The target was the low molecular weight protein-tyrosine-phosphatase of Erysipelothrix rhusiopathiae.

Target sequence (residues cited without a prefix): MKHILFVCLGNICRSPMAEGIFKNLYGDQYVVGSAATSSWEHGNPVHPGTASILEEMGVSTDGLSSTQIKINDFYEYDYIIGMDKRNVENILKIAPKGTEHKVYLFLDLVDDLKGQEVPDPYYTGDFEETKNLILQGSHAWNQFLTKKE

Starting antibody Fv (heavy chain H: and light chain L:, each numbered sequentially): VH: DVQLQESGPSLVKPSQTLSLTCSVTGDSIDDDSVSWIRKFPGNRLEYMGYVYYNGSSGYNPSLKSRISITRDTSKNQYYLDLNSVTTEDTATYYCANSPLLYWGQGTLVTVSA VL: DIVLTQSPATLSVTPGNSVSLSCRASQSLRNGLHWYQQKSHESPRLLIKYVNMRQSGIPSRFSGSGSGTDFTLSINSVETEDFGMYFCQQDAKPPATFGGGTKLEIK

Backbone model:
């Protein structure tokens, strides 16, 4: 069973949405979590916009709170997936030697979106756009992961 | 921790461009996003806008035609330009990090003939 | 834009007494409401995020409550260091907006 960690800056908008969506679609096949690159939102609940998206999908936000990525996560998770290029850069700065191969950019597996980033809806205000990109990326990730098994 | 400090002129004439700099220092910062906020006489606060690490920016619609927020990655500095100022733009101007957790000290800018 | 209405505009209190400050939103924020303190000649200081999440280093006499459109900051046993301006702020929908503030002053 593969362990998947989604990572964004604050762990209140993008990465908890990805965690919730991925668990909802495929959670019986994977161990799924999310984390932040910063400690700025530590312990805080998901942003109201992300909560609204997840609840519309029937996904509970109970128990979702911001947690900063830790060194042990590189050993606990098989894939550590940044929502944007800054996330990936910051994950790699702390990655233990020999674990860098676990780090990915979320949209890289979507053919027409390779190299693109999931926009931060905290600033854009567009949680639907972020949801739609996360749905596309989640589908691509599940296809990739099932082919490897 | 992150430390922010505003600098620039304290007096600007009407119709000119107000230009301010935010210098950011401290431990490793994971997000280069900086916001500008101003406090008018009478204690009203207004969120002005932000610039994101990749250079993209977003502005309060009330200011959109007059405002520009930019950054210089090599200097860890962030800039506010507000065009065509009037006396109504007299305020204390602050820069702050992404979640508005760390704020600069603020700089008072007076717009007067 | 989401309008935040704070009341009262000024609140006079004798140190040791408890107070409550109100913030009302023009739209539901769910829990996207935060509280700041600003003393004279200082920058704003974040007290409470997401209605009731007290920030590190903030005394336990500060607490927040509410949801949706109605929110309260409570200060149990006000101390002399607590006098100043208090602002609510929302970031549930851009642009972020602030309330007009409540001035807490000595009676």
């Amino acid at each position: 069973m593969k362990h998947i960690l989604f990572v964004c800056l604050g762990n209140i908008c993008r990465s908890p949405m990805a965690e919730g969506i991925f668990k909802n679609l495929y959670g019986d096949q994977y161990v799924v979590g999310s984390a932040a690159t910063s400690s700025w939102e530590h312990g805080n609940p998901v942003h109201p916009g992300t909560a609204s998206i997840l609840e519309e999908m029937g996904v509970s936000t109970d128990g979702l709170s911001s947690t900063q990525i830790k060194i042990n996560d590189f050993y606990e998770y098989d894939y550590i997936i940044g929502m944007d290029k800054r996330n990936v850069e910051n994950i790699l700065k702390i990655a233990p030697k020999g674990t860098e191969h676990k780090v990915y950019l979320f949209l890289d597996l979507v053919d027409d979106l390779k190299g693109q980033e999931v926009p931060d809806p905290y600033y854009t205000g567009d949680f639907e756009e972020t949801k739609n990109l996360i749905l596309q990326g989640s589908h691509a990730w599940n296809q990739f992961l099932t082919k490897k098994e | 921790d992150v430390q922010l400090q505003e600098s620039g002129p304290s007096l600007v004439k009407p119709s000119q461009t107000l230009s301010l700099t935010c210098s950011v220092t401290g431990d490793s910062i994971d997000d280069d996003s900086v916001s500008w906020i101003r406090k008018f006489p009478g204690n009203r606060l207004e969120y002005m806008g932000y610039v994101y690490y990749n250079g993209s920016s977003g502005y309060n619609p009330s200011l959109k035609s007059r405002i520009s927020i930019t950054r210089d990655t090599s200097k860890n500095q962030y800039y506010l330009d507000l065009n065509s100022v009037t006396t109504e733009d007299t305020a204390t101007y602050y820069c702050a990090n992404s979640p508005l957790l760390y704020w600069g000290q603020g700089t008072l800018v007076t717009v007067s003939a | 834009d989401i309008v935040l209405t704070q009341s009262p505009a000024t609140l006079s209190v004798t140190p040791g007494n408890s107070v409550s400050l109100s913030c009302r939103a023009s739209q539901s924020l769910r829990n996207g409401l935060h509280w700041y303190q600003q003393k004279s000649h200082e920058s704003p200081r974040l007290l409470i995020k997401y209605v009731n999440m007290r920030q590190s280093g903030i005394p336990s006499r500060f607490s927040g409550s509410g949801s949706g459109t109605d929110f309260t900051l409570s200060i149990n046993s006000v101390e002399t260091e607590d006098f100043g301006m208090y602002f609510c702020q929302q970031d549930a929908k851009p642009p972020a907006t602030f309330g007009g503030g409540t001035k807490l002053e000595i009676k």

All structures and binding outcomes described here were predicted computationally, not measured.

The first design combined H:Asp32 to Asn with L:Ala96 to Trp, and was predicted to improve binding over the starting antibody. H:Asn32 gave up a salt bridge to Arg86, while L:Trp96 settled against Tyr122 and Tyr123, where alanine had made no lasting contact. The added aromatic packing plausibly outweighed the lost charge pair, though neither mutation was tested alone. This became the running best.

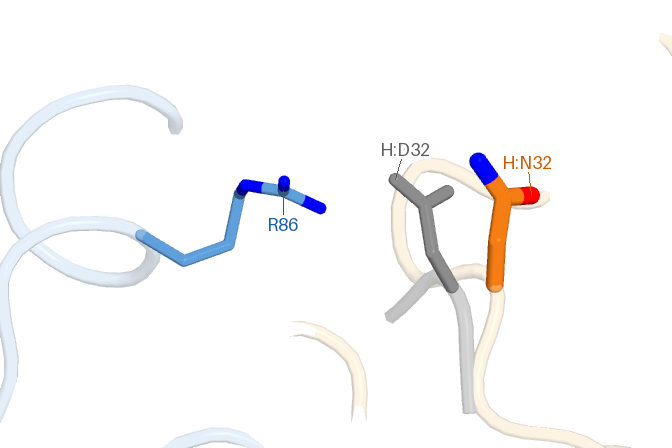
H:Asp32 to Asn beside Arg86, with the old side chain gray, the new one orange and the target blue. Throughout, dashed lines are the polar contacts of just the one model drawn; the text counts only contacts that most of the models share.

The predicted effect of H:Asp31 to Tyr with H:Asn54 to Arg was strongly negative. H:Tyr31 traded a salt bridge with Arg86 for packing and a hydrogen bond to Asn90, and H:Arg54 paired with Glu117. Meanwhile H:Tyr52 lost its hydrogen bond to Arg14, suggesting that the larger side chains disturbed more valuable interactions than they created.

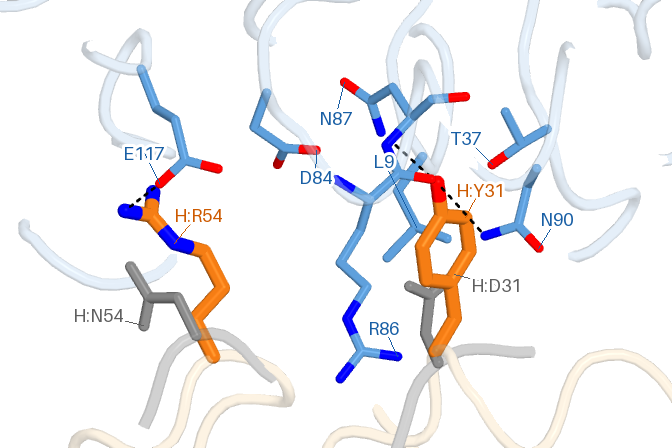
H:Asp31 to Tyr and H:Asn54 to Arg, with Leu9, Arg86, Asn90 and Glu117.

What H:Tyr102 to Met and L:Arg30 to His did, basically, was reduce predicted binding. Neither residue at H:102 engaged the target steadily. L:His30 still lay against Pro48 but lost arginine's contact with Ser52 and its salt bridge to Glu55. That was the likelier cost, since histidine is shorter and mostly uncharged.

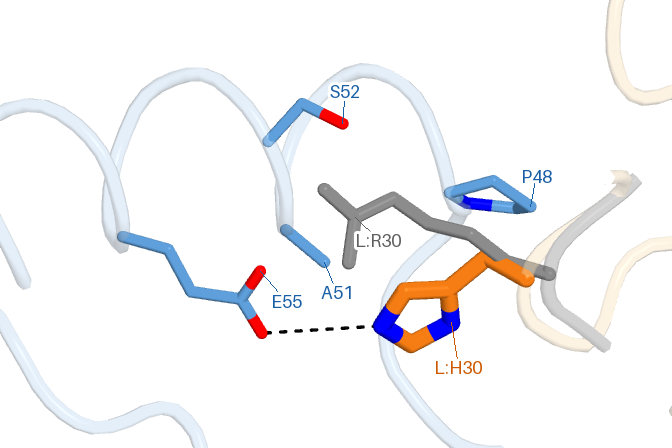
L:Arg30 to His near Pro48, Ser52 and Glu55.

Binding was modelled for H:Tyr50 to Gln with L:Tyr50 to Ile, which hurt it badly. The heavy-chain tyrosine had rested on Tyr123, and the light-chain one on Asn44 and Pro45. The variant could not be placed reliably on the target, so at least one of these broad rings probably mattered.

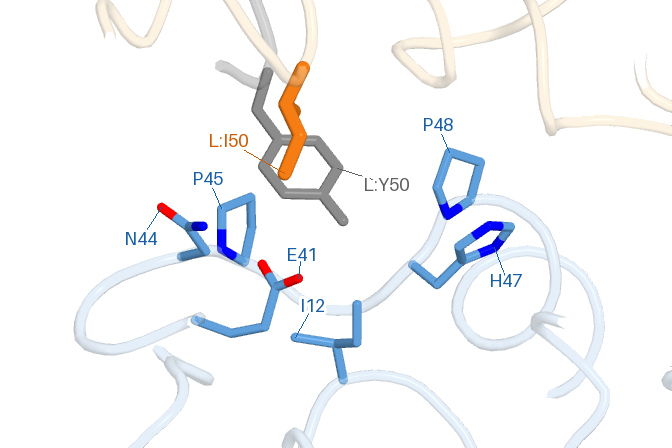
L:Tyr50 to Ile, shown with Glu41, Asn44 and Pro45.

With H:Ile29 to Phe and H:Tyr53 to Phe in place, the binder was predicted to fall far short of the running best. Lacking the hydroxyl, H:Phe53 lost the hydrogen bond to Asp84, along with the packing there, but stayed against Arg86. H:Phe29 only grazed Trp40, though its bulk at a previously noncontacting position may have strained the loop.

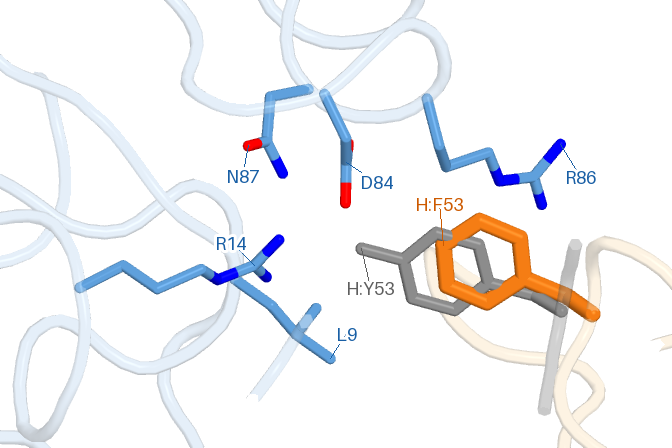
H:Tyr53 to Phe beside Asp84 and Arg86.

With H:Asp31 to Glu and H:Tyr102 to Phe, computed binding came out weaker than for the running best. H:Asp31 had touched Leu9 and formed a salt bridge with Arg86, whereas glutamate merely brushed Arg86. H:Phe102 hardly reached Trp40. Keeping the charge at H:31 apparently did not make up for changing its reach.

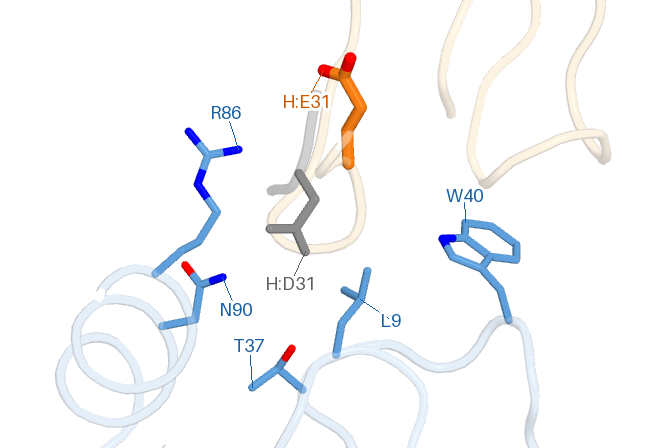
H:Asp31 to Glu near Leu9 and Arg86.

Relative to the running best, H:Asp30 to Gln with H:Tyr53 to Thr did essentially nothing to predicted binding, and the pair was not kept. H:30 remained peripheral, while H:Thr53 lost the Asp84 hydrogen bond and most of tyrosine's packing. The contacts did not explain this tolerance, which cast doubt on blaming the missing hydroxyl for the H:Phe53 result.

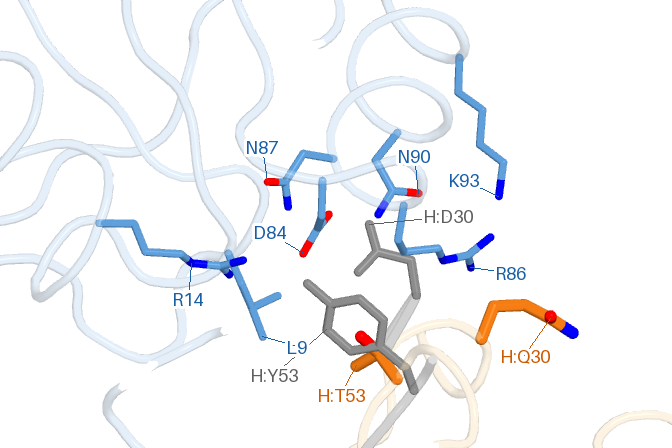
H:Tyr53 to Thr and H:Asp30 to Gln, with Asp84, Arg86, Asn90 and Lys93.

The effect of H:Asp31 to Tyr with L:Gly32 to Ser on modelled binding was negative. H:Tyr31 made a backbone hydrogen bond with Arg86 but gave up the salt bridge and the Leu9 contact. L:Ser32 fitted against Pro48, and contacts appeared elsewhere with Glu117, Glu41 and Asn44. A decline despite those gains again pointed to the value of H:Asp31.

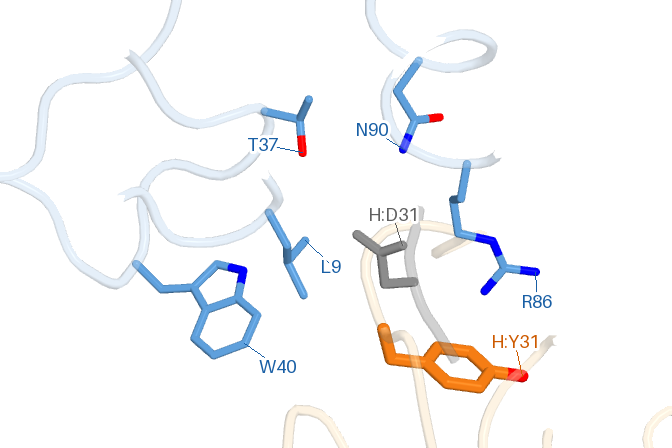
H:Asp31 to Tyr near Leu9, Trp40 and Arg86.

H:Ile29 to Val with H:Ser98 to Gly basically left predicted binding as it was, and the running best stood. H:29 still had no stable target contact. Glycine gave up serine's packing against Trp40, and H:Pro99 left Tyr122, but H:Leu101 moved onto Trp40, perhaps compensating.

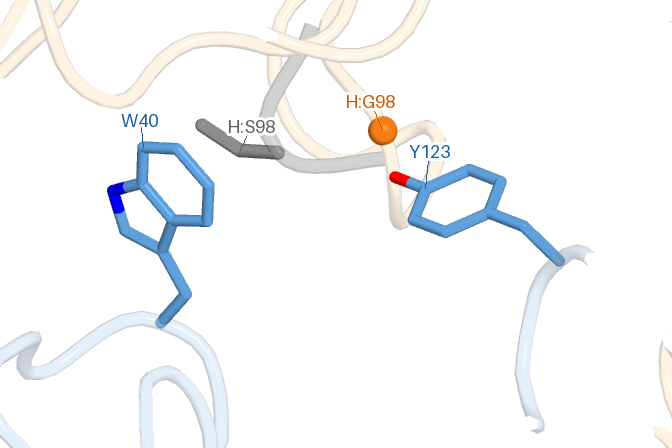
H:Ser98 to Gly, with Trp40 and Tyr123.

Binding was computed for H:Tyr50 to Arg with H:Ser98 to Thr, which hurt it severely. The original residues had lain against Tyr123 and Trp40 respectively, and the variant had no dependable binding geometry. A flexible cation may have been a poor substitute for the ring, or threonine's branch may have crowded its loop.

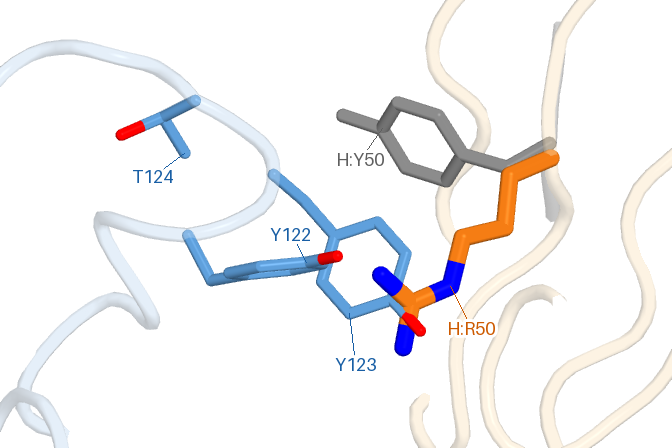
H:Tyr50 to Arg near Tyr122, Tyr123 and Thr124, with the variant overlaid on the earlier design's pose.

With L:Arg30 to Asn and L:Gly32 to Leu in place, the modelled binder greatly underperformed the running best. L:Asn30 retained Pro48 but lost Ser52 and the Glu55 salt bridge, as histidine had. L:Leu32 pressed against His47 and Pro48, while L:Asp91 lost its backbone hydrogen bond with His47 and L:Tyr50 left Pro45. Leucine may have been too large for this space.

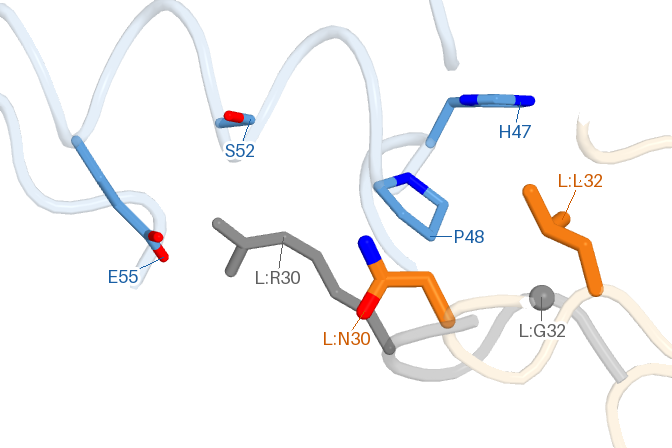
L:Arg30 to Asn and L:Gly32 to Leu, with His47, Pro48, Ser52 and Glu55.

With H:Tyr50 to Arg and H:Tyr53 to Asp, predicted binding came out far weaker than for the running best. The antibody adopted a different pose, in which H:Arg50 met Asp28 and the Leu25 backbone instead of Tyr123, and H:Asp53 had no steady partner. The new salt bridge to Asp28 was evidently a poor exchange for the original interface.

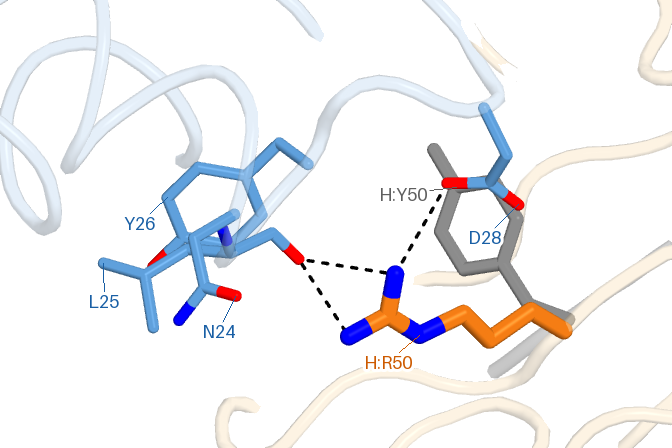
H:Tyr50 to Arg near Leu25 and Asp28, with the old binder overlaid on the new pose.

What H:Ser33 to Ala with L:Gly32 to Ala did to predicted binding, relative to the running best, was improve it. Both positions went from glancing contact to packing, H:Ala33 against Tyr123 and L:Ala32 against Pro48. Methyl groups probably suited these rings by offering nonpolar surface with little bulk. H:Tyr53 also traded its Asp84 hydrogen bond for bonds to the Lys85 and Arg86 backbone, and H:Asp31 gained a backbone hydrogen bond with Arg86. Both mutations joined the running best.

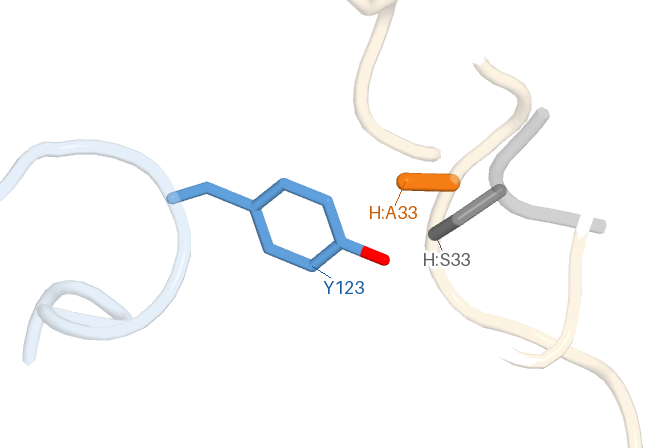
H:Ser33 to Ala beside Tyr123.

The computed effect of H:Leu101 to Ile with L:Asn31 to Arg was negative. H:Ile101 lost a faint contact with Trp40, and L:Arg31 skimmed only Pro45, where asparagine had also skimmed Pro48. H:Tyr53 lost its hydrogen bond to Lys85 while L:Tyr50 gained one to Glu41. These small shifts offered no clear explanation.

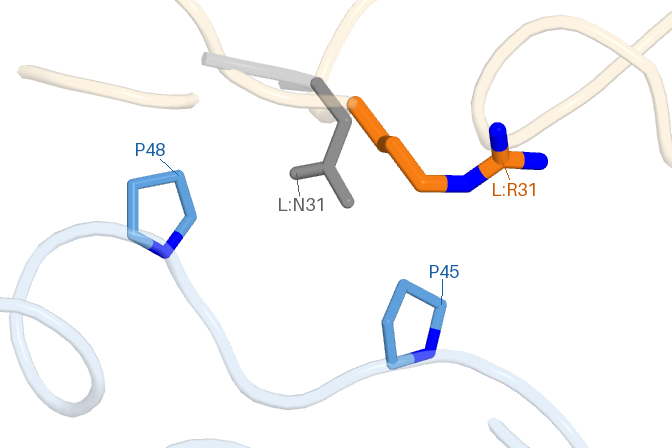
L:Asn31 to Arg near Pro45 and Pro48.

What H:Ser98 to Gly and H:Leu101 to Gln did, in short, was reduce expected binding. Glycine again surrendered the Trp40 packing, and H:Pro99 shifted from Tyr122 to Trp40. Hydrogen bonds to Lys85 and Glu117 disappeared. Polar H:Gln101 remained at the edge of Trp40, perhaps unable to compensate as leucine had seemed to in the earlier glycine design.

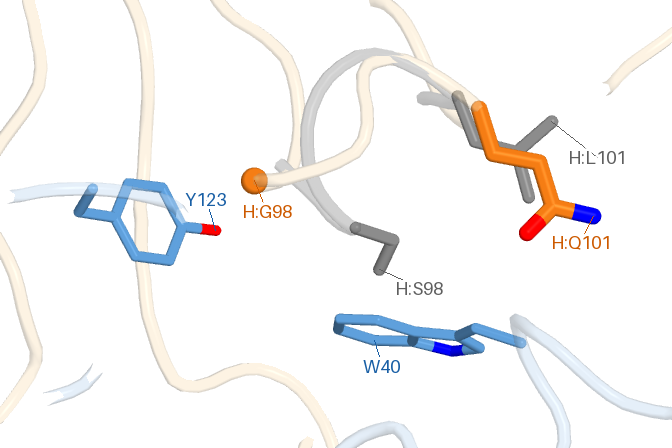
H:Ser98 to Gly and H:Leu101 to Gln, with Trp40 and Tyr123.

Binding was predicted for H:Val34 to Trp with H:Ser98 to Gly, which helped it. Valine had made no steady contact, but H:Trp34 packed against Trp40, as H:Asn32 now did too. H:Asp30 gained a salt bridge and a backbone hydrogen bond with Arg86. H:Asp31 lost its own backbone bond there and its Trp40 contact, and H:Tyr53 released Lys85. Since H:Gly98 had brought no gain in other pairings, the tryptophan was the likelier contributor, although glycine, now only grazing Trp40, may have made room for it. Both mutations were kept.

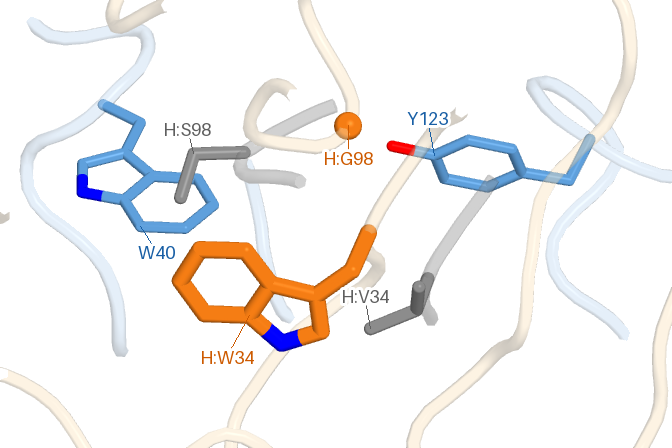
H:Ser98 to Gly and H:Val34 to Trp, with Trp40 and Tyr123.

That design was the best overall, with a confidently modelled interface and predicted binding far better than at the start. It carried H:Asp32 to Asn, H:Ser33 to Ala, H:Val34 to Trp, H:Ser98 to Gly, L:Gly32 to Ala and L:Ala96 to Trp.

Final sequence: VH: DVQLQESGPSLVKPSQTLSLTCSVTGDSIDDNAWSWIRKFPGNRLEYMGYVYYNGSSGYNPSLKSRISITRDTSKNQYYLDLNSVTTEDTATYYCANGPLLYWGQGTLVTVSA VL: DIVLTQSPATLSVTPGNSVSLSCRASQSLRNALHWYQQKSHESPRLLIKYVNMRQSGIPSRFSGSGSGTDFTLSINSVETEDFGMYFCQQDAKPPWTFGGGTKLEIK

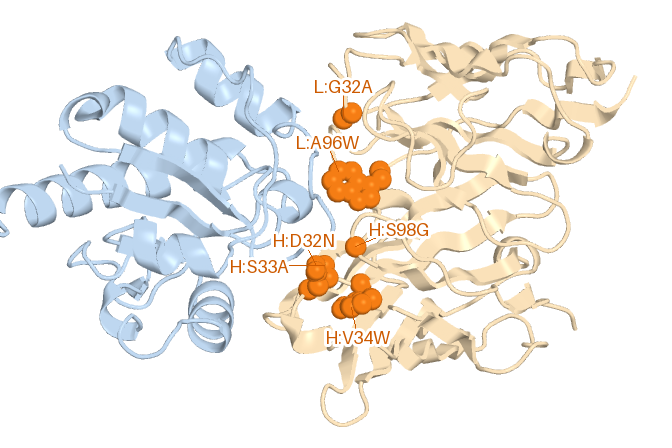
The whole final complex, with the target pale blue, the binder pale orange and side chains that differ from the start as orange spheres.

Because mutations came in pairs, preferences at single positions remained inferences. The predictions favored aromatic packing on the target's own aromatics: H:Trp34 on Trp40, L:Trp96 on Tyr122 and H:Tyr50 on Tyr123. They favored small side chains nearby, with alanine at H:33 and L:32 and glycine at H:98 alongside H:Trp34, while nonpolar H:Pro99 and H:Leu101 further covered Trp40. Among charged residues, they favored a long cation at L:30 to reach Glu55 and aspartate at H:30 or H:31 near Arg86. The best design also used hydrogen bonds from H:Tyr52 to Arg14 and Asp120 and from L:Asp91 to His47 and Tyr122, though neither residue was varied.

The predictions disfavored designs that replaced the tyrosines at H:50 and L:50, shortened L:Arg30, enlarged H:Asp31, substituted H:Leu101, or put bulky residues at L:32 or H:29, even when new contacts appeared in return.